# Tuning an antibody against quinol monooxygenase YgiN

A methionine near the end of a helix sat at the heart of this site on quinol monooxygenase YgiN, from the Terrabacteria group, with a β-strand running nearby. The binder was an antibody Fv. All structures and binding outcomes here were computed, not measured.

Target sequence: MSRYGMNVKFTAQPGQREALADILLEAAELARPDRDCELYIVHVSDTEPDTIWVNEVWSSKDAHDAALALEETRASIQRAMPLIAGVEAISLLPLGGKGL

Starting antibody: VH: EVQLVESGGGLVQPGGSLRLSCAASGFTSDVFNMHWVRQAPGKGLEWVAGILALFRLIYYADSVKGRFTISADTSKNTAYLQMNSLRAEDTAVYYCARPNESGMYYFLYWGQGTLVTVSS VL: DIQMTQSPSSLSASVGDRVTITCRASQFVFNSNFAWYQQKPGKAPKLLIYGASNLQSGVPSRFSGSGSGTDFTLTISSLQPEDFATYYCQQGNVMPWTFGQGTKVEIK

Predicted structure:
Amino acid sequence: MSRYGMNVKFTAQPGQREALADILLEAAELARPDRDCELYIVHVSDTEPDTIWVNEVWSSKDAHDAALALEETRASIQRAMPLIAGVEAISLLPLGGKGL
Amino acid sequence: EVQLVESGGGLVQPGGSLRLSCAASGFTSDVFNMHWVRQAPGKGLEWVAGILALFRLIYYADSVKGRFTISADTSKNTAYLQMNSLRAEDTAVYYCARPNESGMYYFLYWGQGTLVTVSS
Amino acid sequence: DIQMTQSPSSLSASVGDRVTITCRASQFVFNSNFAWYQQKPGKAPKLLIYGASNLQSGVPSRFSGSGSGTDFTLTISSLQPEDFATYYCQQGNVMPWTFGQGTKVEIK
Repeated sequence: MSRYGMNVKFTAQPGQREALADILLEAAELARPDRDCELYIVHVSDTEPDTIWVNEVWSSKDAHDAALALEETRASIQRAMPLIAGVEAISLLPLGGKGL
Repeated sequence: EVQLVESGGGLVQPGGSLRLSCAASGFTSDVFNMHWVRQAPGKGLEWVAGILALFRLIYYADSVKGRFTISADTSKNTAYLQMNSLRAEDTAVYYCARPNESGMYYFLYWGQGTLVTVSS
Repeated sequence: DIQMTQSPSSLSASVGDRVTITCRASQFVFNSNFAWYQQKPGKAPKLLIYGASNLQSGVPSRFSGSGSGTDFTLTISSLQPEDFATYYCQQGNVMPWTFGQGTKVEIK
């Protein structure tokens, strides 16, 4: 089974980037005990004041999908949704690299 | 270019079932954000159901909860609306619709619509 | 649920007239979650304005949107014959997504 990568660009509602980032960082903490989540990094853009980037690596797409079904993950998503103005995501095939 | 094509409409008796499909093409993002919006003859627009596959979120209008099921096969870029226990008031043109790649809350792309008629 | 109330329900105007359609939401709506659509008979709706005030590509500049919060306005600065249509506002702020009841614009 191949690893599954994802780069996600969030655009926050005006004035809400910090609140959205806090929720995403909580999601990163929820993923810590999941050995199938190999990387989950939350970035803010230094040039676009409403933009957050999340980089993820999972042991498989099925592992990523299973994590989304967890009740705590779904609760975090529900709290985040009002703060999100837009989202773009690209699926990737990780080859490896430092940090993995 | 993004295209949305609905199919599966037709005439059905009350209590019957239909399954609508919305085939999408031209998307590059894995955010599969698809909605069904219906319009009864001579009436306005009514949002029916939506799926945001990235977050595994599924939503329904109260008028269809428990009777309709939205689903997606993202490998085929296709959304479905399974409609059970159909009633006369479900008669409408059903559109599939979605935002652009980055949008979430409004509908840039629309299919041509598929007519569902529920009558004896 | 957020109720979206358009005014007027219908209007008749002459070519060249300035037309104003209002939409009132029953609760706060972020501008990014608000849109206006045009629908001609037998056709799917067409997005005119997204984010309350942003003109969609390919839409004539005579269309504009304004407002925020609970009060939004669509303006057609100089009505043209091809603007005969029904116009809908829409919010995506709180599920369920809701549309206004529509405003039918007829050319006199």

Numbering is sequential along each chain. Antibody residues are marked heavy-chain or light-chain; the rest, like that methionine, Met81, are the target's. Each round was compared with the parent sequence, the best design up to then.

## Round 1

Heavy-chain Phe55, in CDR-H2, lay against Phe10 and Ile77. What Phe55 to His did to predicted binding was weaken it sharply. No reliable pose emerged, perhaps because histidine's smaller, polar ring suited those greasy neighbours poorly.

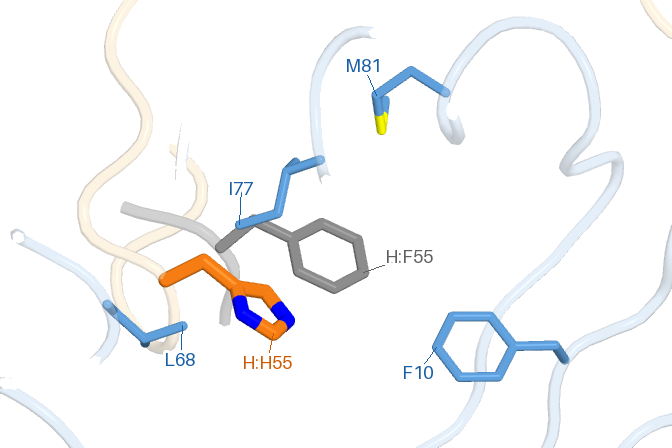
Heavy-chain Phe55 to His, overlaid on the parent's pose near Phe10 and Ile77, with the old side chain gray, the new orange and target residues blue. In every panel, a dashed line is a polar contact in that particular model; the discussion ignores those that don't recur across predictions.

## Round 2

Heavy-chain Phe55 to Ile replaced the same ring between Phe10 and Ile77. The predicted change in binding was a decrease, and the pose was uncertain. Isoleucine is nonpolar too, so size or flatness probably also mattered.

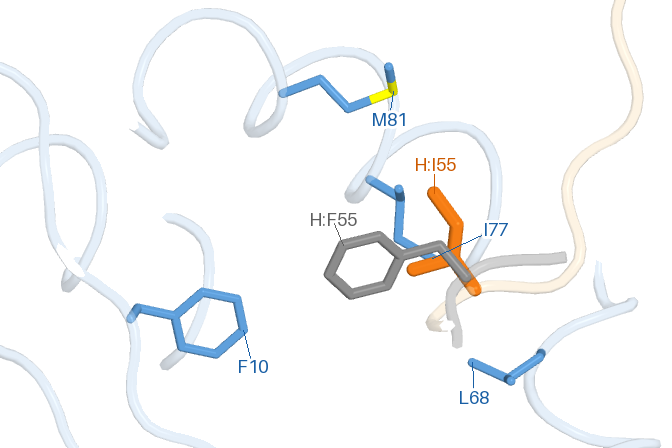
Heavy-chain Phe55 to Ile, with Phe10, Leu68, Ile77 and Met81.

## Round 3

Heavy-chain Phe55 to Gln offered Phe10 and Ile77 an amide. Introduced into this binder, it was a large predicted setback, with no dependable pose. Burying a polar group among hydrocarbons was likely costly.

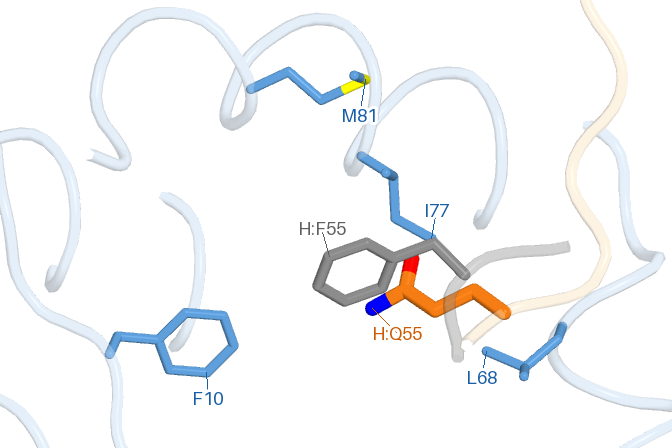
Heavy-chain Phe55 to Gln, with Phe10, Leu68, Ile77 and Met81.

## Round 4

Heavy-chain Leu57 to Arg altered a CDR-H2 residue resting on Ile77 and Met81. The computed verdict was strongly detrimental. The complex could not be modelled confidently, but a positive charge plausibly clashed with this nonpolar patch and nearby Arg74.

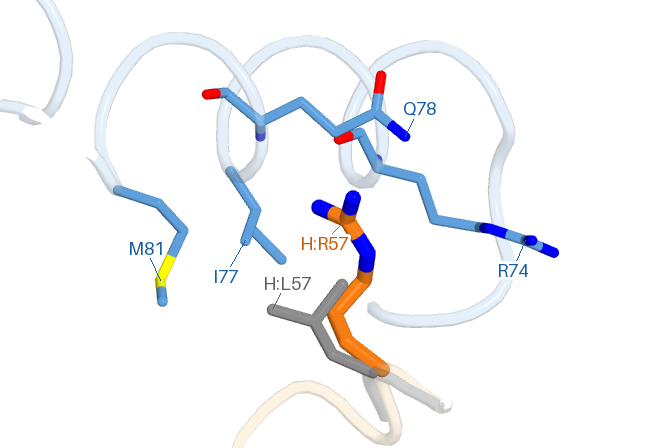
Heavy-chain Leu57 to Arg, overlaid on the parent's pose beside Arg74, Ile77 and Met81.

## Round 5

Heavy-chain Leu54 to Ala shortened a CDR-H2 side chain touching Met6 and Ala89. What this did to modelled binding was weaken it. Alanine contacted only Val87, and heavy-chain Ser29 and Asp30 lost hydrogen bonds to the Ala89 backbone. Leucine's bulk may have helped seat the antibody along the strand.

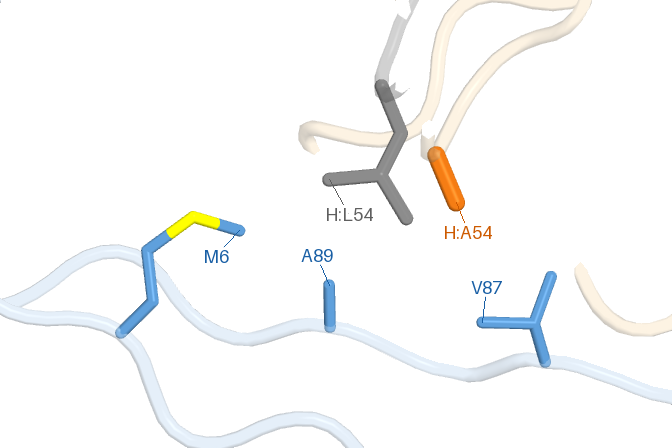
Heavy-chain Leu54 to Ala, with Met6, Val87 and Ala89.

## Round 6

Light-chain Ser32, in CDR-L1, hydrogen-bonded to Gln13. For Ser32 to Asn, the predicted change in binding was an increase. Asparagine kept that bond and also reached Ala85, apparently filling spare room. This variant became the parent sequence.

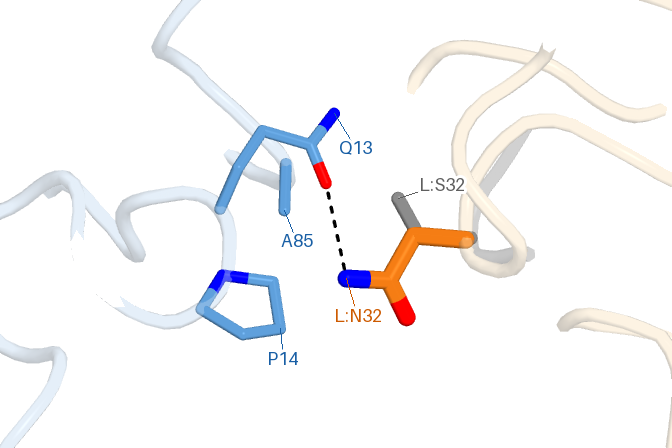
Light-chain Ser32 to Asn, with Gln13, Pro14 and Ala85.

## Round 7

Heavy-chain Phe55 to Leu, heavy-chain Leu57 to Ser and light-chain Phe30 to Glu came together. In the parent, the first position touched Phe10, Ile77, Met81 and Val87, the second Ile77 and Met81, and the third Gln13. The set was a major setback for predicted binding and left no trustworthy pose. Lost nonpolar surface was a likely cause, though no single mutation could be blamed.

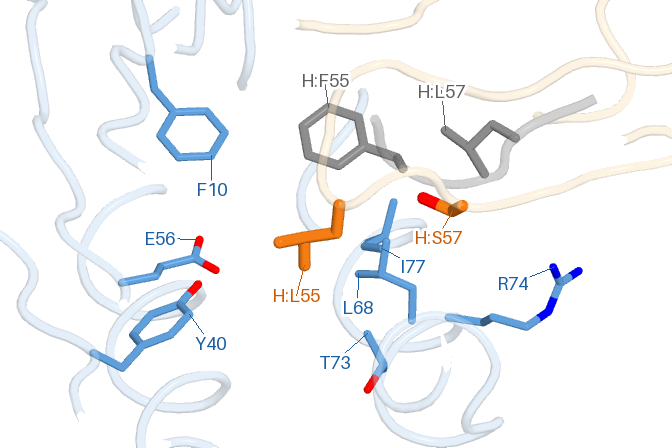
Heavy-chain Phe55 to Leu and Leu57 to Ser, with Phe10, Leu68, Arg74 and Ile77.

## Round 8

Heavy-chain Met104 to Ser changed a CDR-H3 residue nestled against Met81, Ile84, Gly86 and Val87. The computed verdict was severely detrimental, with no convincing pose. Serine was probably too short and polar to fill the space between helix and strand.

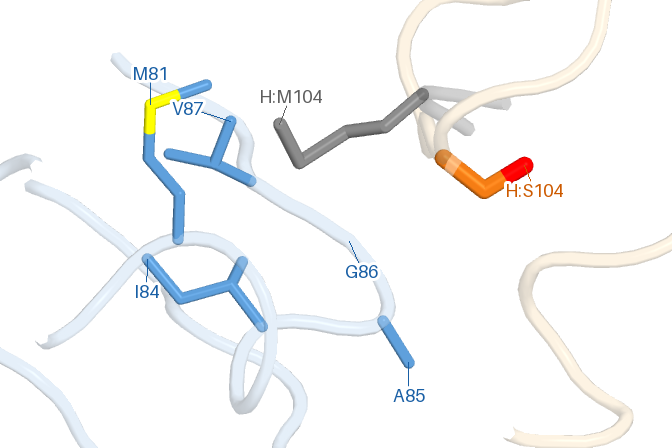
Heavy-chain Met104 to Ser, with Met81, Ile84, Gly86 and Val87.

## Round 9

Light-chain Asn32 to Gln lengthened the side chain that bonded to Gln13 and touched Ala85. The effect on predicted binding was to weaken it. Glutamine lay against Pro14 and Ala85 but lost the hydrogen bond, suggesting that the extra methylene carried its amide out of position.

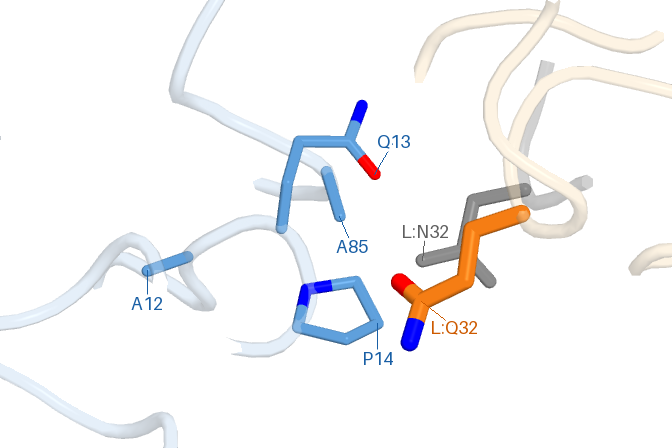
Light-chain Asn32 to Gln, with Gln13, Pro14 and Ala85.

## Round 10

Heavy-chain Arg56, in CDR-H2, touched Leu68, and its backbone hydrogen-bonded to Arg74. For Arg56 to Lys, the computed change in binding was essentially none. Lysine kept both contacts and added one with Asp65, so either long, basic side chain seemed to serve. The parent kept arginine.

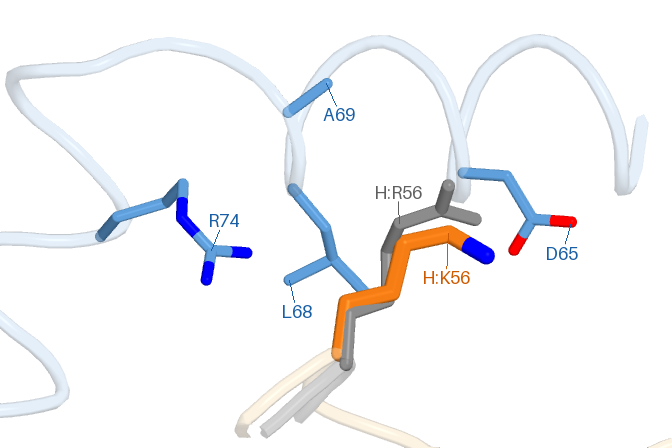
Heavy-chain Arg56 to Lys, with Asp65, Leu68 and Arg74.

## Round 11

Heavy-chain Tyr105, in CDR-H3, hydrogen-bonded to the backbone of Met81 and Ile84 and leaned on Ile84 and Ala85. Introduced into this binder, Tyr105 to Lys was a predicted improvement and was carried forward.

Lysine kept the hydrogen bonds without the ring's packing. The pose shifted, bringing heavy-chain Leu54 onto Phe10 and heavy-chain Phe55 onto Met6 and Val8, while some other contacts lapsed. Carbonyls exposed at a helix end often welcome a positively charged donor, which may explain the gain.

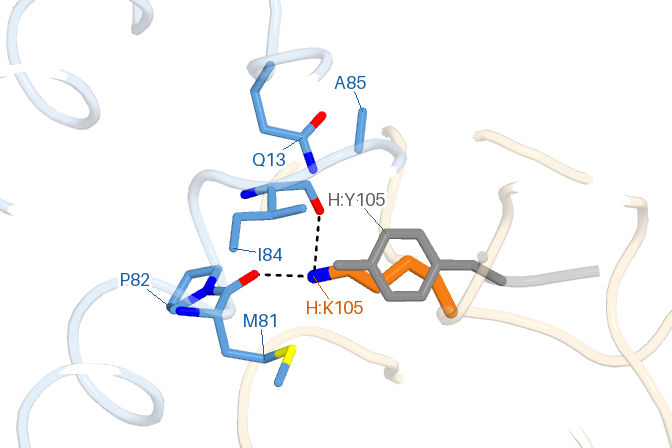
Heavy-chain Tyr105 to Lys, with Met81, Pro82, Ile84 and Ala85.

## Round 12

Light-chain Met95 to Gln changed a CDR-L3 residue lying against Gln78. The modelled verdict was heavily detrimental, and the pose became unreliable. That lone contact hardly explained so large a loss.

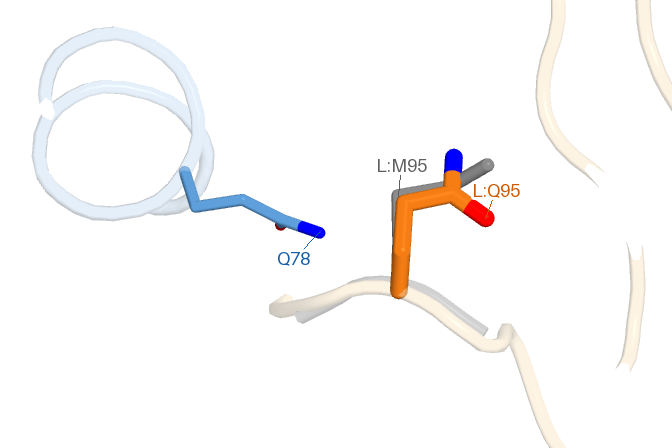
Light-chain Met95 to Gln, overlaid on the parent's pose beside Gln78.

## Round 13

This round combined heavy-chain Leu52 to Phe, heavy-chain Lys105 to His and light-chain Phe30 to Tyr. The leucine only grazed Met81, the lysine bonded to the Met81 and Ile84 backbone, and the phenylalanine covered Gln13, Gln16, Pro82 and Leu83. What the trio did to predicted binding was strengthen it, so all three entered the parent sequence.

Heavy-chain Phe52 now packed against Met81, while the other two kept their predecessors' contacts. The pose moved again: heavy-chain Asp30 regained a bond to the Ser91 backbone, and the Round 11 gains at heavy-chain positions 54 and 55 disappeared. Aromatic rings pair well with methionine, but the credit could not be divided.

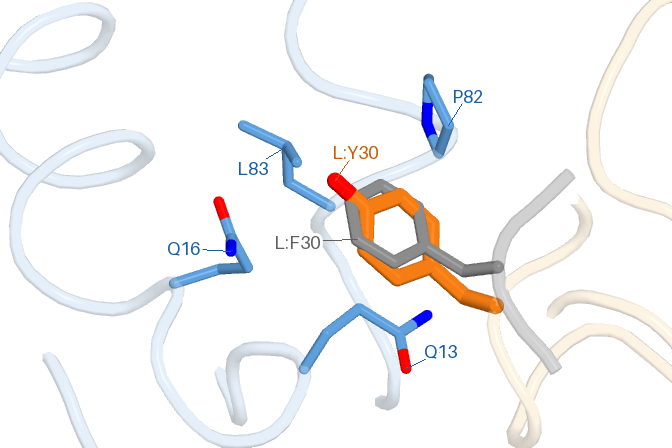
Light-chain Phe30 to Tyr, with Gln13, Gln16, Pro82 and Leu83.

## Round 14

Next came heavy-chain Leu57 to Lys, heavy-chain Gly103 to Asn and light-chain Asn93 to Gln. The leucine contacted Arg74, Ile77, Gln78 and Met81; the other two merely brushed Ala85 and Pro82, respectively. The predicted change in binding was a steep decrease.

Lysine hydrogen-bonded to Gln78 but placed its charge near Arg74. The new asparagine skimmed Ala85 and Gly86, the glutamine had no lasting contact, and the backbone bond to Val87 passed from heavy-chain Ser102 to heavy-chain Glu101. Repulsion would fit Round 4, though this round did not isolate it.

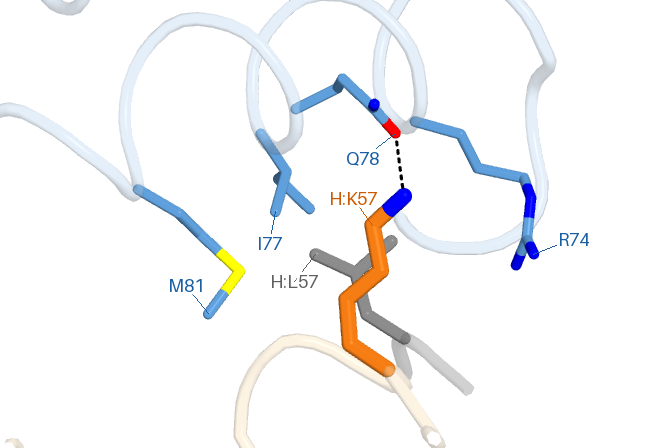
Heavy-chain Leu57 to Lys, with Arg74, Ile77, Gln78 and Met81.

## Round 15

Heavy-chain Phe55 to Trp enlarged the ring touching Phe10, Ile77, Met81 and Val87. In this binder it was a roughly neutral change for predicted binding, and phenylalanine stayed. Tryptophan traded Met81 for Ile84 and kept the rest, suggesting that the pocket accepted either large aromatic.

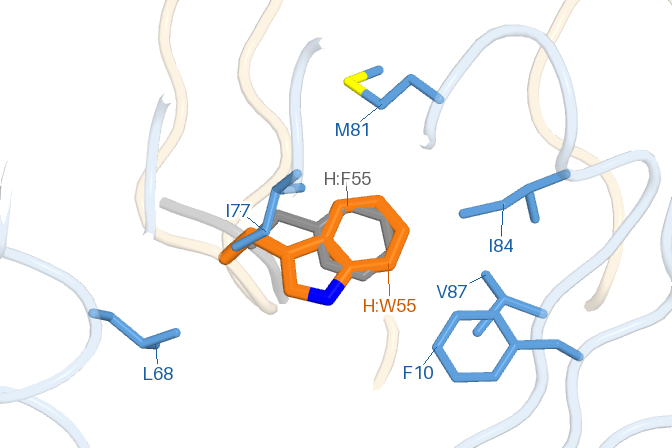
Heavy-chain Phe55 to Trp, with Phe10, Ile77, Met81, Ile84 and Val87.

## Round 16

Heavy-chain Phe52 to Tyr, heavy-chain Arg56 to Met and light-chain Tyr30 to Leu were tested together. The old residues touched, in turn, Met81, Leu68, and the patch of Gln13, Gln16, Pro82 and Leu83. The computed verdict was detrimental.

The new tyrosine still met Met81, and the new methionine contacted Asp65, Leu68 and Arg74. Leucine, however, scarcely reached Gln13 and Pro82, and heavy-chain Met104 lost Gly86 and Val87. Thinner packing may have been responsible, but the mutations were not separated.

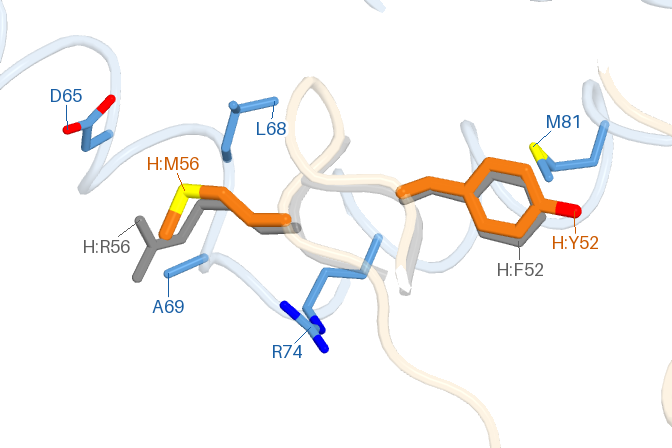
Heavy-chain Arg56 to Met and Phe52 to Tyr, with Asp65, Leu68, Arg74 and Met81.

## Round 17

The heavy-chain mutations were Leu54 to Pro, Phe55 to Leu and Glu101 to Lys. The leucine contacted Met6, Val87 and Ala89, the ring sat against Phe10, Ile77, Met81 and Val87, and the glutamate grazed Val87. Their joint effect on predicted binding was to weaken it.

In a shifted pose, proline lay on Val87, Glu88 and Ala89, the new leucine moved to Met6 and Leu68, and lysine made no steady contact. Vacating the aromatic pocket plausibly contributed, though any of the three could have mattered.

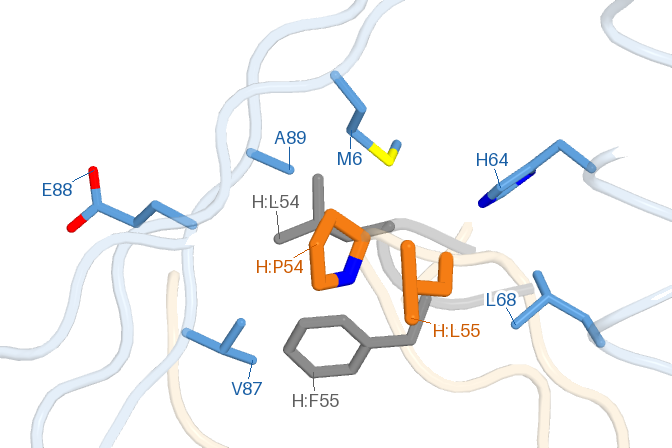
Heavy-chain Phe55 to Leu and Leu54 to Pro, with the parent overlaid on the new pose near Met6, Leu68, Val87 and Ala89.

## The best design and what YgiN wants

The Round 13 design was best overall, with a confidently modelled interface and far better predicted binding than the start. It carried heavy-chain Leu52 to Phe and Tyr105 to His, plus light-chain Phe30 to Tyr and Ser32 to Asn.

Final antibody: VH: EVQLVESGGGLVQPGGSLRLSCAASGFTSDVFNMHWVRQAPGKGLEWVAGIFALFRLIYYADSVKGRFTISADTSKNTAYLQMNSLRAEDTAVYYCARPNESGMHYFLYWGQGTLVTVSS VL: DIQMTQSPSSLSASVGDRVTITCRASQFVYNNNFAWYQQKPGKAPKLLIYGASNLQSGVPSRFSGSGSGTDFTLTISSLQPEDFATYYCQQGNVMPWTFGQGTKVEIK

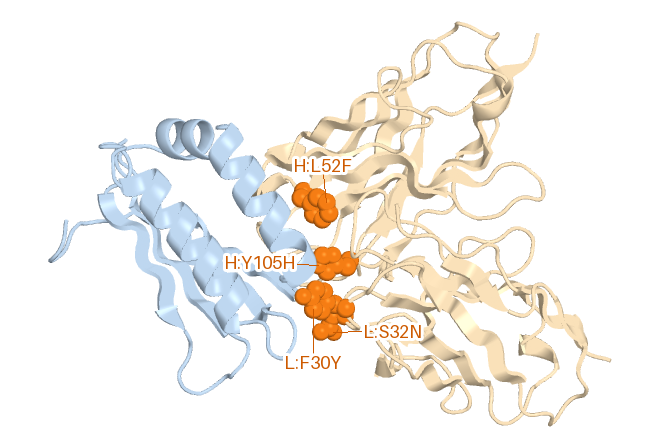
The final complex, with the target pale blue, the antibody pale orange and side chains differing from the start as orange spheres.

The predictions favored a nonpolar core over Phe10, Ile77, Met81 and Val87: a large aromatic at heavy-chain 55, leucines at heavy-chain 54 and 57, and methionine at heavy-chain 104. Light-chain Met95 was also worth keeping. Aromatics at heavy-chain 52 and light-chain 30 looked suitable, though they were only tested in combinations.

Around that core, they favored well-placed hydrogen bonds: a donor such as lysine or histidine at heavy-chain 105 for the Met81 and Ile84 backbone, and asparagine at light-chain 32 for Gln13. Heavy-chain 56 accepted arginine or lysine. They disfavored smaller or polar side chains in the core, extra length at light-chain 32, and positive charge at heavy-chain 57, beside Arg74.